# Nanobody design against bacterial serine acetyltransferase

The target was a bacterial serine acetyltransferase.

Target sequence: MMPHPNGIVVHPDAVIGPNCLFFQQVTIGTGPVSGTPVINGHVDIGAGARVLGGVTIGAHARIGANAVVIGDIPEHATAVGIPARVISHGEESRAIESIG

Starting nanobody, numbered sequentially: QVQLVESGGGLVQAGGSLRLSCAASGFTISSKTMAWYRQAPGKEREWVAAIQGSGGTTRYADSVKGRFTISRDNAKNTVYLQMNSLKPEDTAVYYCNVNIIDPDGGITHYWGQGTQVTVSA

In silico complex, binder last:
């Protein structure tokens, strides 16, 4: 057994699109908005980030490490912080380096 | 193995209705979140609707809310998408999807071959 499993927790009702990269300690779960997340394709979610509640994450968005997402994130946006705020729109970002 | 087969697509005039079906095999749909996606020519595949494995709660993309209804029949292992008030912009190949999420957060996506829906003005 690995002494440090990657710690990713994904609510079984979440909708996860193709080609997403979830880093270690990511949580996809319930939160203040009723429901569970819909995460569109090609989304990178940095280590320790939490996506909570009935929010929608647009395709190609990037979520910064340790961010707490409790609202919708537009496609191609980069969002960081607690609570997460969009810091760029529509710009292509390189995938967050995968820690596998 | 896991297989999803869509059917029910066709040509319909704007304002019309269609009901899509997705027959699943190789797993039991009642415990899984099932979804419909669609892909119009020249566009990326986009999420349309989902029905949760636990409790059967439904979610919809804003573009289809109030017009589309996802449902399932667990005895037939089949998911449905009732599409009403169809618009030309709903024209796409519609795909059924299931995600298998393992305990370590790995995600495997299974897709059907798709069924064409064409909405004429």
């Amino acid at each position: 057994m690995m002494p440090h499993p990657n710690g990713i927790v994904v609510h079984p009702d979440a909708v996860i699109g193709p080609n997403c990269l979830f880093f270690q300690q990511v949580t996809i779960g319930t939160g203040p908005v009723s429901g569970t997340p819909v995460i569109n394709g090609h989304v990178d979610i940095g280590a320790g980030a939490r996506v909570l509640g009935g929010v929608t994450i647009g395709a190609h968005a990037r979520i910064g490490a340790n961010a707490v997402v409790i609202g919708d994130i537009p496609e191609h946006a980069t969002a960081v912080g607690i609570p997460a705020r969009v810091i760029s729109h529509g710009e292509e970002s390189r995938a967050i380096e995968s820690i596998g | 193995q896991v297989q999803l087969v869509e059917s029910g697509g066709g040509l319909v005039q704007a304002g019309g209705s269609l009901r899509l079906s997705c027959a699943a095999s190789g797993f039991t749909i009642s415990s899984k979140t099932m979804a419909w996606y669609r892909q119009a020519p020249g566009k990326e595949r986009e999420w349309v609707a989902a029905i949760q494995g636990s409790g059967g709660t439904t979610r919809y993309a804003d573009s289809v809310k109030g017009r589309f209804t996802i449902s399932r029949d667990n005895a037939k292992n089949t998911v449905y998408l009732q599409m009403n008030s169809l618009k030309p912009e709903d024209t796409a190949v519609y795909y059924c999807n299931v995600n298998i999420i393992d305990p370590d957060g790995g995600i495997t996506h299974y897709w059907g071959q798709g069924t064409q829906v064409t909405v004429s003005a």

All structures here were modeled, so every effect on binding is a prediction, not a measurement.

## CDR2 and CDR3 along the target's N6–I16 stretch

Trial 1 made the change S54I in the binder's CDR2, where the serine hydrogen-bonded to target D13 through both backbone and side chain. Predicted affinity fell, and the starting design was kept. The variant found no reliable binding position. Isoleucine lacks a hydroxyl, and its branched bulk may have fitted poorly in this loop.

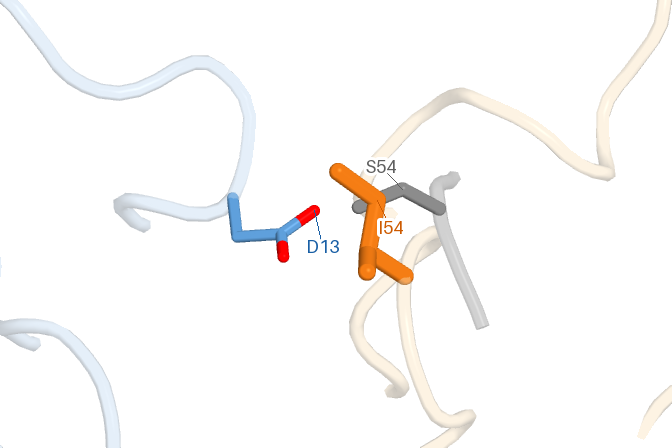
Binder change S54I beside target D13, with the old side chain gray, the new one orange and target residues blue. Here and below, any dashes link polar atoms that lie close in one sampled model; a bond that most other predictions lack is treated as absent in the text.

Trial 2 combined G53L in CDR2 with D104G in CDR3. The old residues made backbone hydrogen bonds to target D13 and N6, respectively. Predicted affinity held about level, so neither change was adopted. L53 kept its bond, which needs no particular side chain, while G104 only grazed target P5. The N6 bond seemed dispensable.

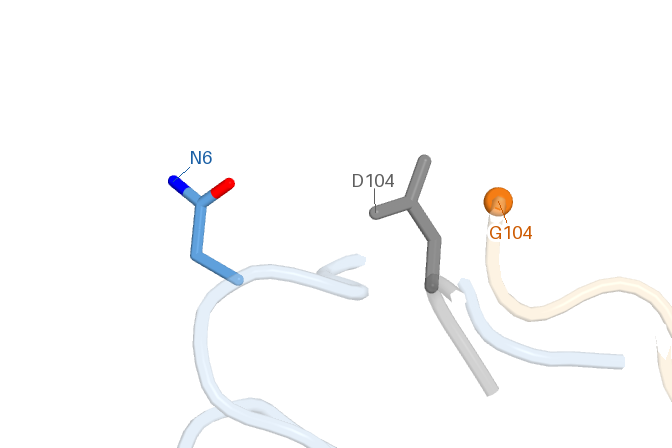
Binder change D104G near target N6.

Trial 3 tested I107R in CDR3, replacing an isoleucine that rested against target I16. Predicted affinity rose, making this the best design so far. R107 hydrogen-bonded to the backbone of target H11. Binder T33 and Q52 gained bonds to the D13 backbone, though Q52 stopped packing against that residue, and binder R59 reached the target's V55 backbone. The benefit may have come partly from this wider resettling.

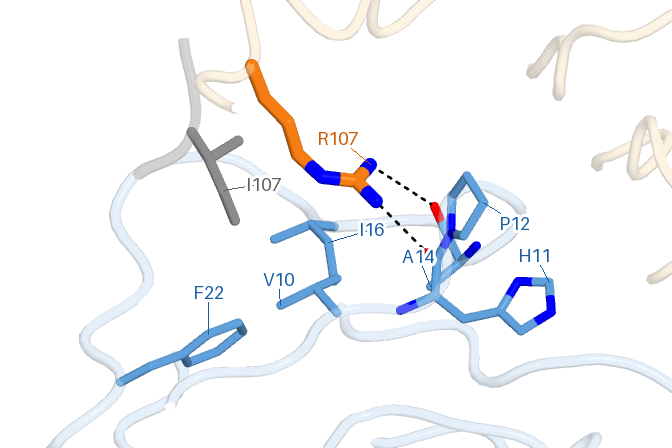
Binder change I107R among target V10, H11, P12, A14, I16 and F22.

## CDR1 and CDR2 around target D13 and T36

Trial 4 paired Q52S with S54Y. Binder Q52 hydrogen-bonded to the backbones of target D13 and T36 and to the T36 side chain, whereas S54 no longer had a persistent contact. Predicted affinity fell sharply, and the model could not place the nanobody with confidence. Serine was probably too short to bridge those two loops, although the bulky tyrosine could also have been responsible.

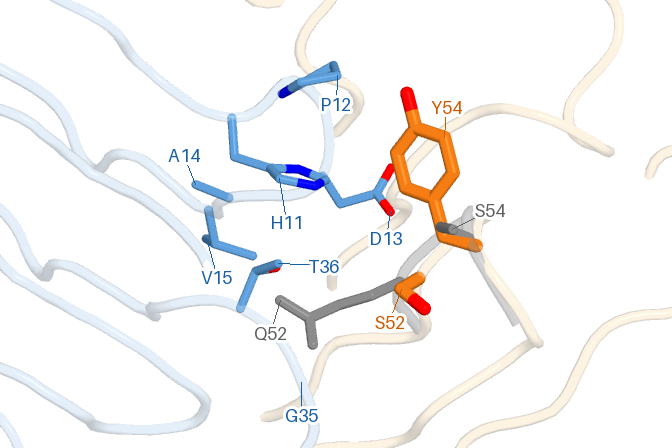
Binder changes Q52S and S54Y, laid onto the earlier design's pose, near target D13, V15 and T36.

Trial 5 introduced T33N in CDR1 along with D104Y. Binder T33 lay against target D13 and bonded to its backbone, while D104 by now had no regular partner. Predicted affinity fell. Yet N33 bonded to the backbones of target P12, D13 and A14 and packed against D13 and V15. Binder Y37 and Q52 also gained contacts, and Y104 made no lasting ones. The contacts did not explain the loss.

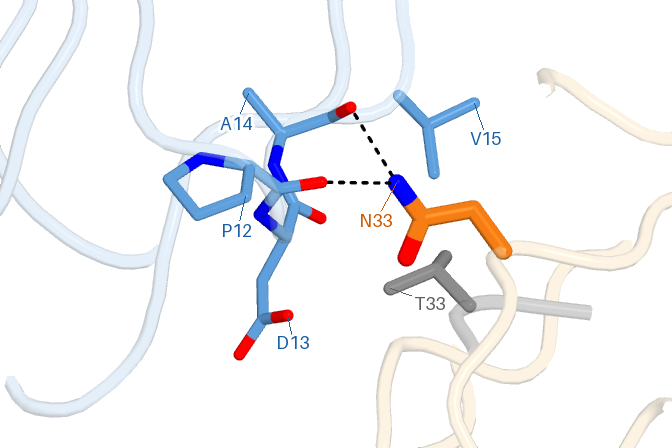
Binder change T33N beside target P12, D13, A14 and V15.

Trial 6 brought together S54N, T57I and R107Y. Of the old binder residues, only R107 held the target consistently, at the H11 backbone. The result was a large fall in predicted affinity, with no dependable docked structure. Lost bonding at 107 or altered CDR2 shape could have contributed, but the changes could not be separated.

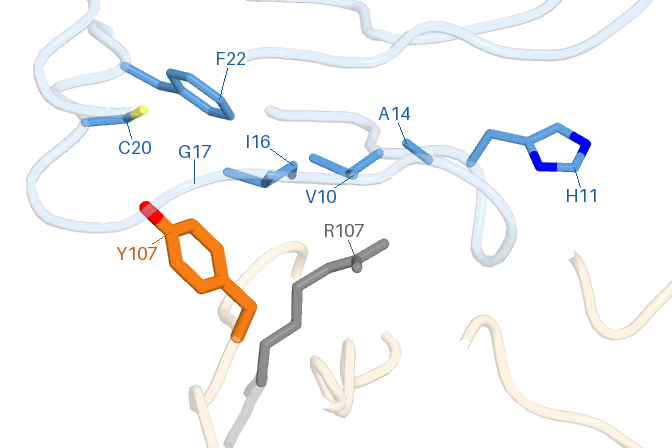
Binder change R107Y among target residues including V10, H11, I16 and F22.

Trial 7 tried Q52I with S54Q, again replacing the glutamine that linked target D13 and T36 and the serine that lacked a stable contact. Predicted affinity fell steeply, and the binding position became uncertain. Isoleucine cannot make glutamine's side-chain hydrogen bonds. However, every variant that replaced binder S54 had lost its pose, so position 52 could not be blamed alone.

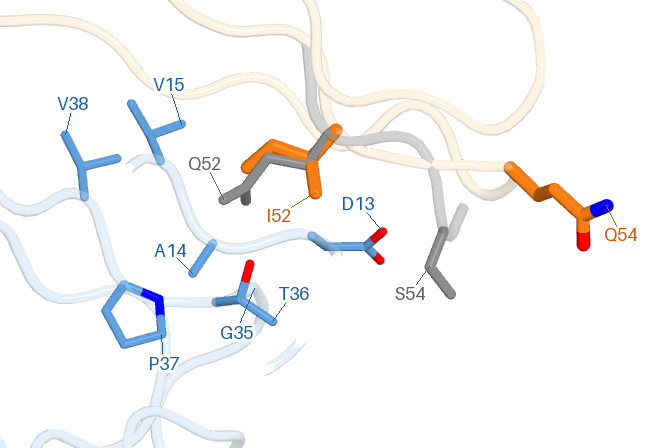
Binder changes Q52I and S54Q, laid onto the earlier design's pose, near target D13, V15, T36 and V38.

## CDR3 beside target I16

Trial 8 combined N99Q and D104Y, both in CDR3. Binder N99 only brushed target I16, and D104 had no sustained contact. Predicted affinity rose, and both changes entered the best design so far. Q99 hydrogen-bonded to the I16 backbone, while Y104 found no steady partner. Glutamine's extra methylene plausibly brought its amide within better reach, though this change was never tested alone.

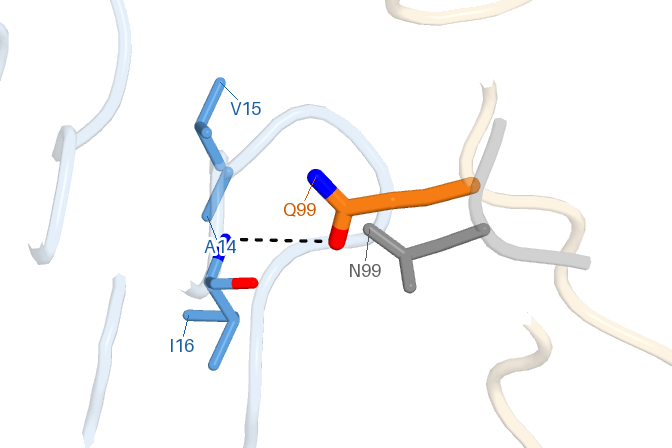
Binder change N99Q beside target A14, V15 and I16.

Trial 9 made G53Y and R107K. Binder G53 was just touching target D13, and R107 now bonded to the backbones of target H11 and A14 while lying against I16. Predicted affinity fell a long way, and no convincing complex emerged. Lysine keeps the charge but lacks arginine's broad, flat bonding group, and tyrosine may have crowded CDR2. Either could have mattered.

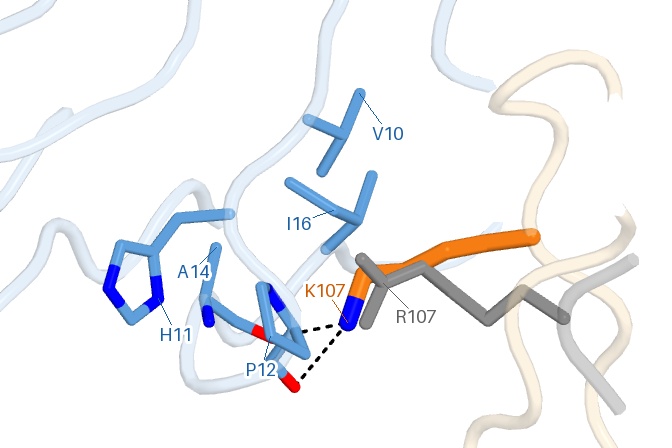
Binder change R107K among target V10, H11, P12, A14 and I16.

## The target's T36–V38 and G54–T56 loops

Trial 10 changed three binder positions: T33N, R59A and I101T. T33 contacted target D13, and I101 in CDR3 leaned on target P12. R59 in CDR2 bonded to the backbones of target T36, G54 and V55 and to the T56 side chain, and packed against V38 and G54. Predicted affinity fell heavily, leaving no trustworthy pose. Alanine could supply none of arginine's side-chain bonds, making it a likely contributor.

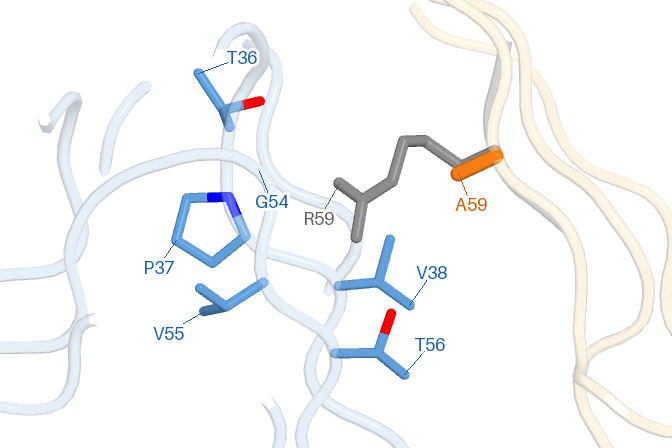
Binder change R59A, laid onto the earlier design's pose, near target T36–V38 and G54–T56.

Trial 11 used R59K, I101V and R107L. The old residues held, in turn, those two target loops, P12, and H11, A14 and I16. The fall in predicted affinity was large. K59 retained only the T36 backbone bond and V38 packing, V101 shifted to target V10, and L107 rested on I16. Binder Q52 also lost its bond to the T36 backbone, though other contacts formed. The lost links to target G54–T56 suggested that positive charge alone could not replace arginine at 59.

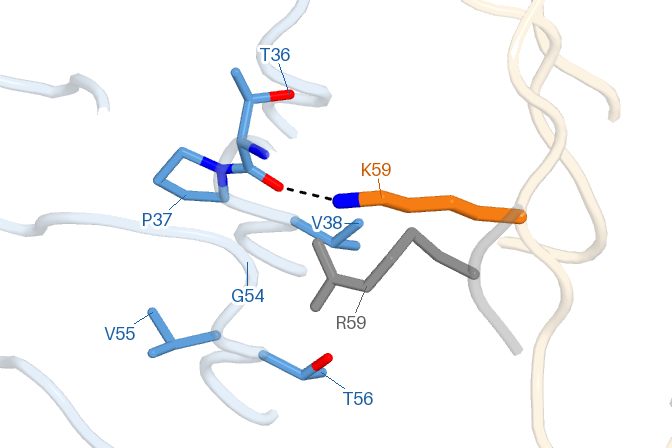
Binder change R59K near target T36–V38 and G54–T56.

## CDR3 and its neighbors across the target's V10–I16 strip

Trial 12 paired I101M with R107Y, replacing the binder's packing against target P12 and its arginine contacts with H11, A14 and I16. Predicted affinity fell. M101 only skimmed target V10, while Y107 lay against V10 and I16. Binder Q99 gained contacts with A14 and V15, but T33 stopped packing on D13. Flexible methionine may have filled the space by P12 less well, although the tyrosine's share was unknown.

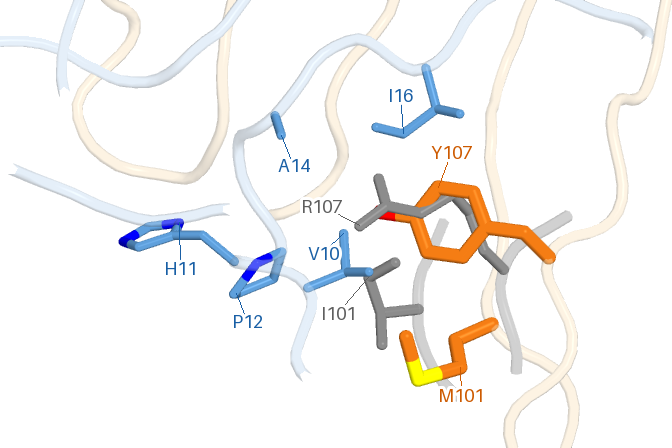
Binder changes R107Y and I101M among target V10, H11, P12, A14 and I16.

Trial 13 combined T33K, I101W and R107T, at binder positions touching target D13, P12 and the H11–I16 segment, respectively. Predicted affinity fell markedly, and the nanobody had no well-defined placement. Lysine might have paired with acidic D13, but both it and tryptophan were much larger than the residues they replaced, so crowding was a possible cause.

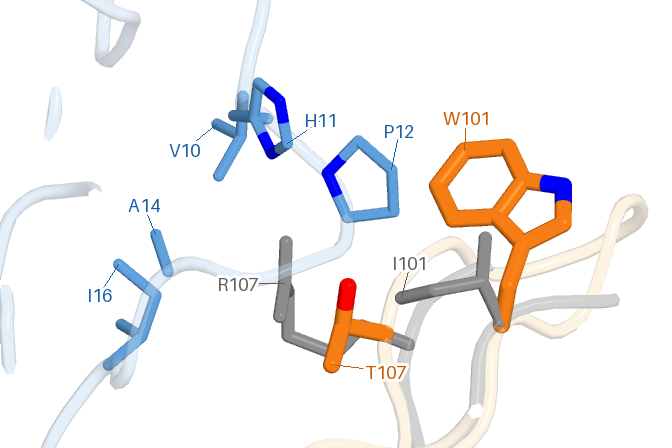
Binder changes R107T and I101W, laid onto the earlier design's pose, near target V10, H11, P12, A14 and I16.

Trial 14 made T33S, T58L and R107I. Binder T33 bonded to and packed against target D13, T58 in CDR2 had no consistent contact, and R107 held H11, A14 and I16. Predicted affinity rose, and this became the best design so far. S33 kept the D13 backbone bond, L58 had no steady contact, and the restored I107 sat against I16. Binder Q52 and Q99 both gained packing against target V15. Closer seating over V15 may have helped, and arginine at 107 appeared unnecessary in this setting.

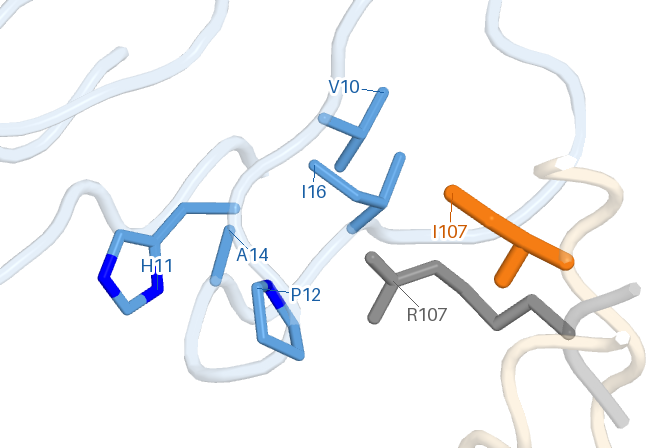
Binder change R107I among target V10, H11, P12, A14 and I16.

## Contacts from CDR1, CDR2 and CDR3

Trial 15 tested G53L, R59L and I107T. Binder G53 lightly touched target D13, R59 bridged the T36–V38 and G54–T56 loops, and I107 packed against I16. Predicted affinity fell sharply, and no pose was modeled with confidence. Since G53L had been tolerated earlier, the likelier causes were the loss of arginine's hydrogen bonds and the smaller, more polar threonine beside I16.

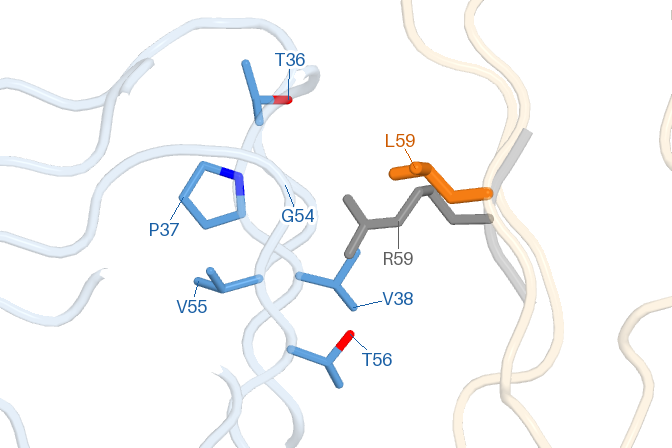
Binder change R59L near target T36–V38 and G54–T56.

Trial 16 made the single change S33T, where the binder's serine bonded to the target's D13 backbone. Predicted affinity was essentially unchanged, and serine stayed. T33 kept that bond, though binder W47 lost its packing against target N40. Either small hydroxyl residue seemed to serve, suggesting that the gain in trial 14 came from T58L, R107I or both.

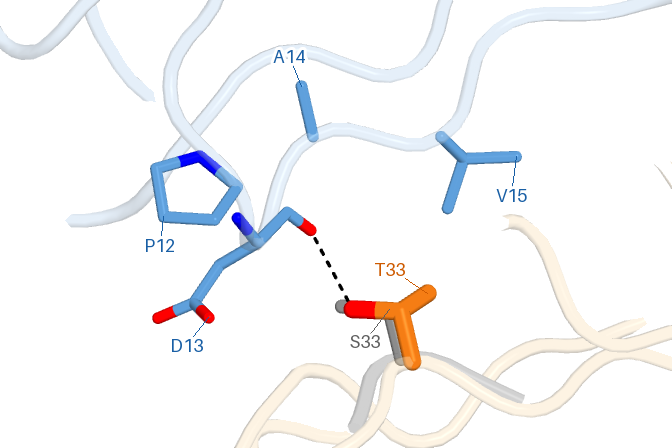
Binder change S33T beside target P12, D13, A14 and V15.

## What the target favored

The best design overall came from trial 14. It differed from the start by T33S, T58L, N99Q and D104Y, and its predicted affinity was much higher, with a confidently modeled interface.

Final sequence: QVQLVESGGGLVQAGGSLRLSCAASGFTISSKSMAWYRQAPGKEREWVAAIQGSGGTLRYADSVKGRFTISRDNAKNTVYLQMNSLKPEDTAVYYCNVQIIDPYGGITHYWGQGTQVTVSA

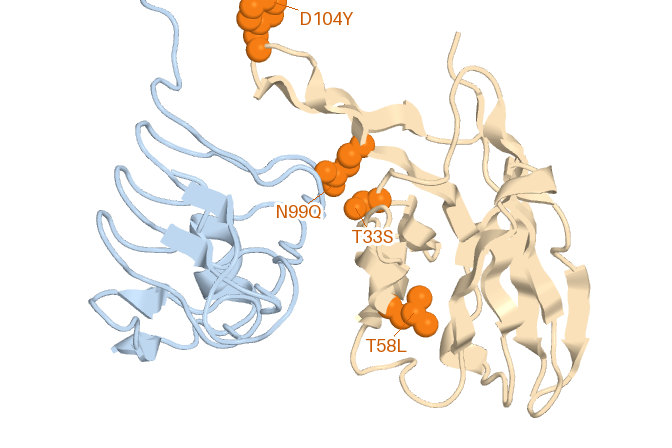
The whole final complex, with the target pale blue, the binder pale orange and side chains that differ from the start as orange spheres.

The predictions favored polar side chains able to reach the exposed backbone of the target's loops. These were arginine at binder 59 for target T36 and G54–T56, glutamine at 52 between D13 and T36, glutamine at 99 for A14 and I16, and serine or threonine at 33 for D13.

Nonpolar packing completed the interface, with binder I101 on target P12 and I107 on I16, although arginine also served at 107. Binder W47 on target V38 and N40, E44 bonded to H60, and H109 bonded to the I16 backbone were never varied. Binder L58 and Y104 came with improvements, but contacts did not explain their roles.

The predictions argued against replacing binder R59, even with lysine, or Q52 or I101, and against larger residues at 33 or 54. Apart from S54I, that evidence came from combined changes, so it applied more firmly to those combinations than to any one position.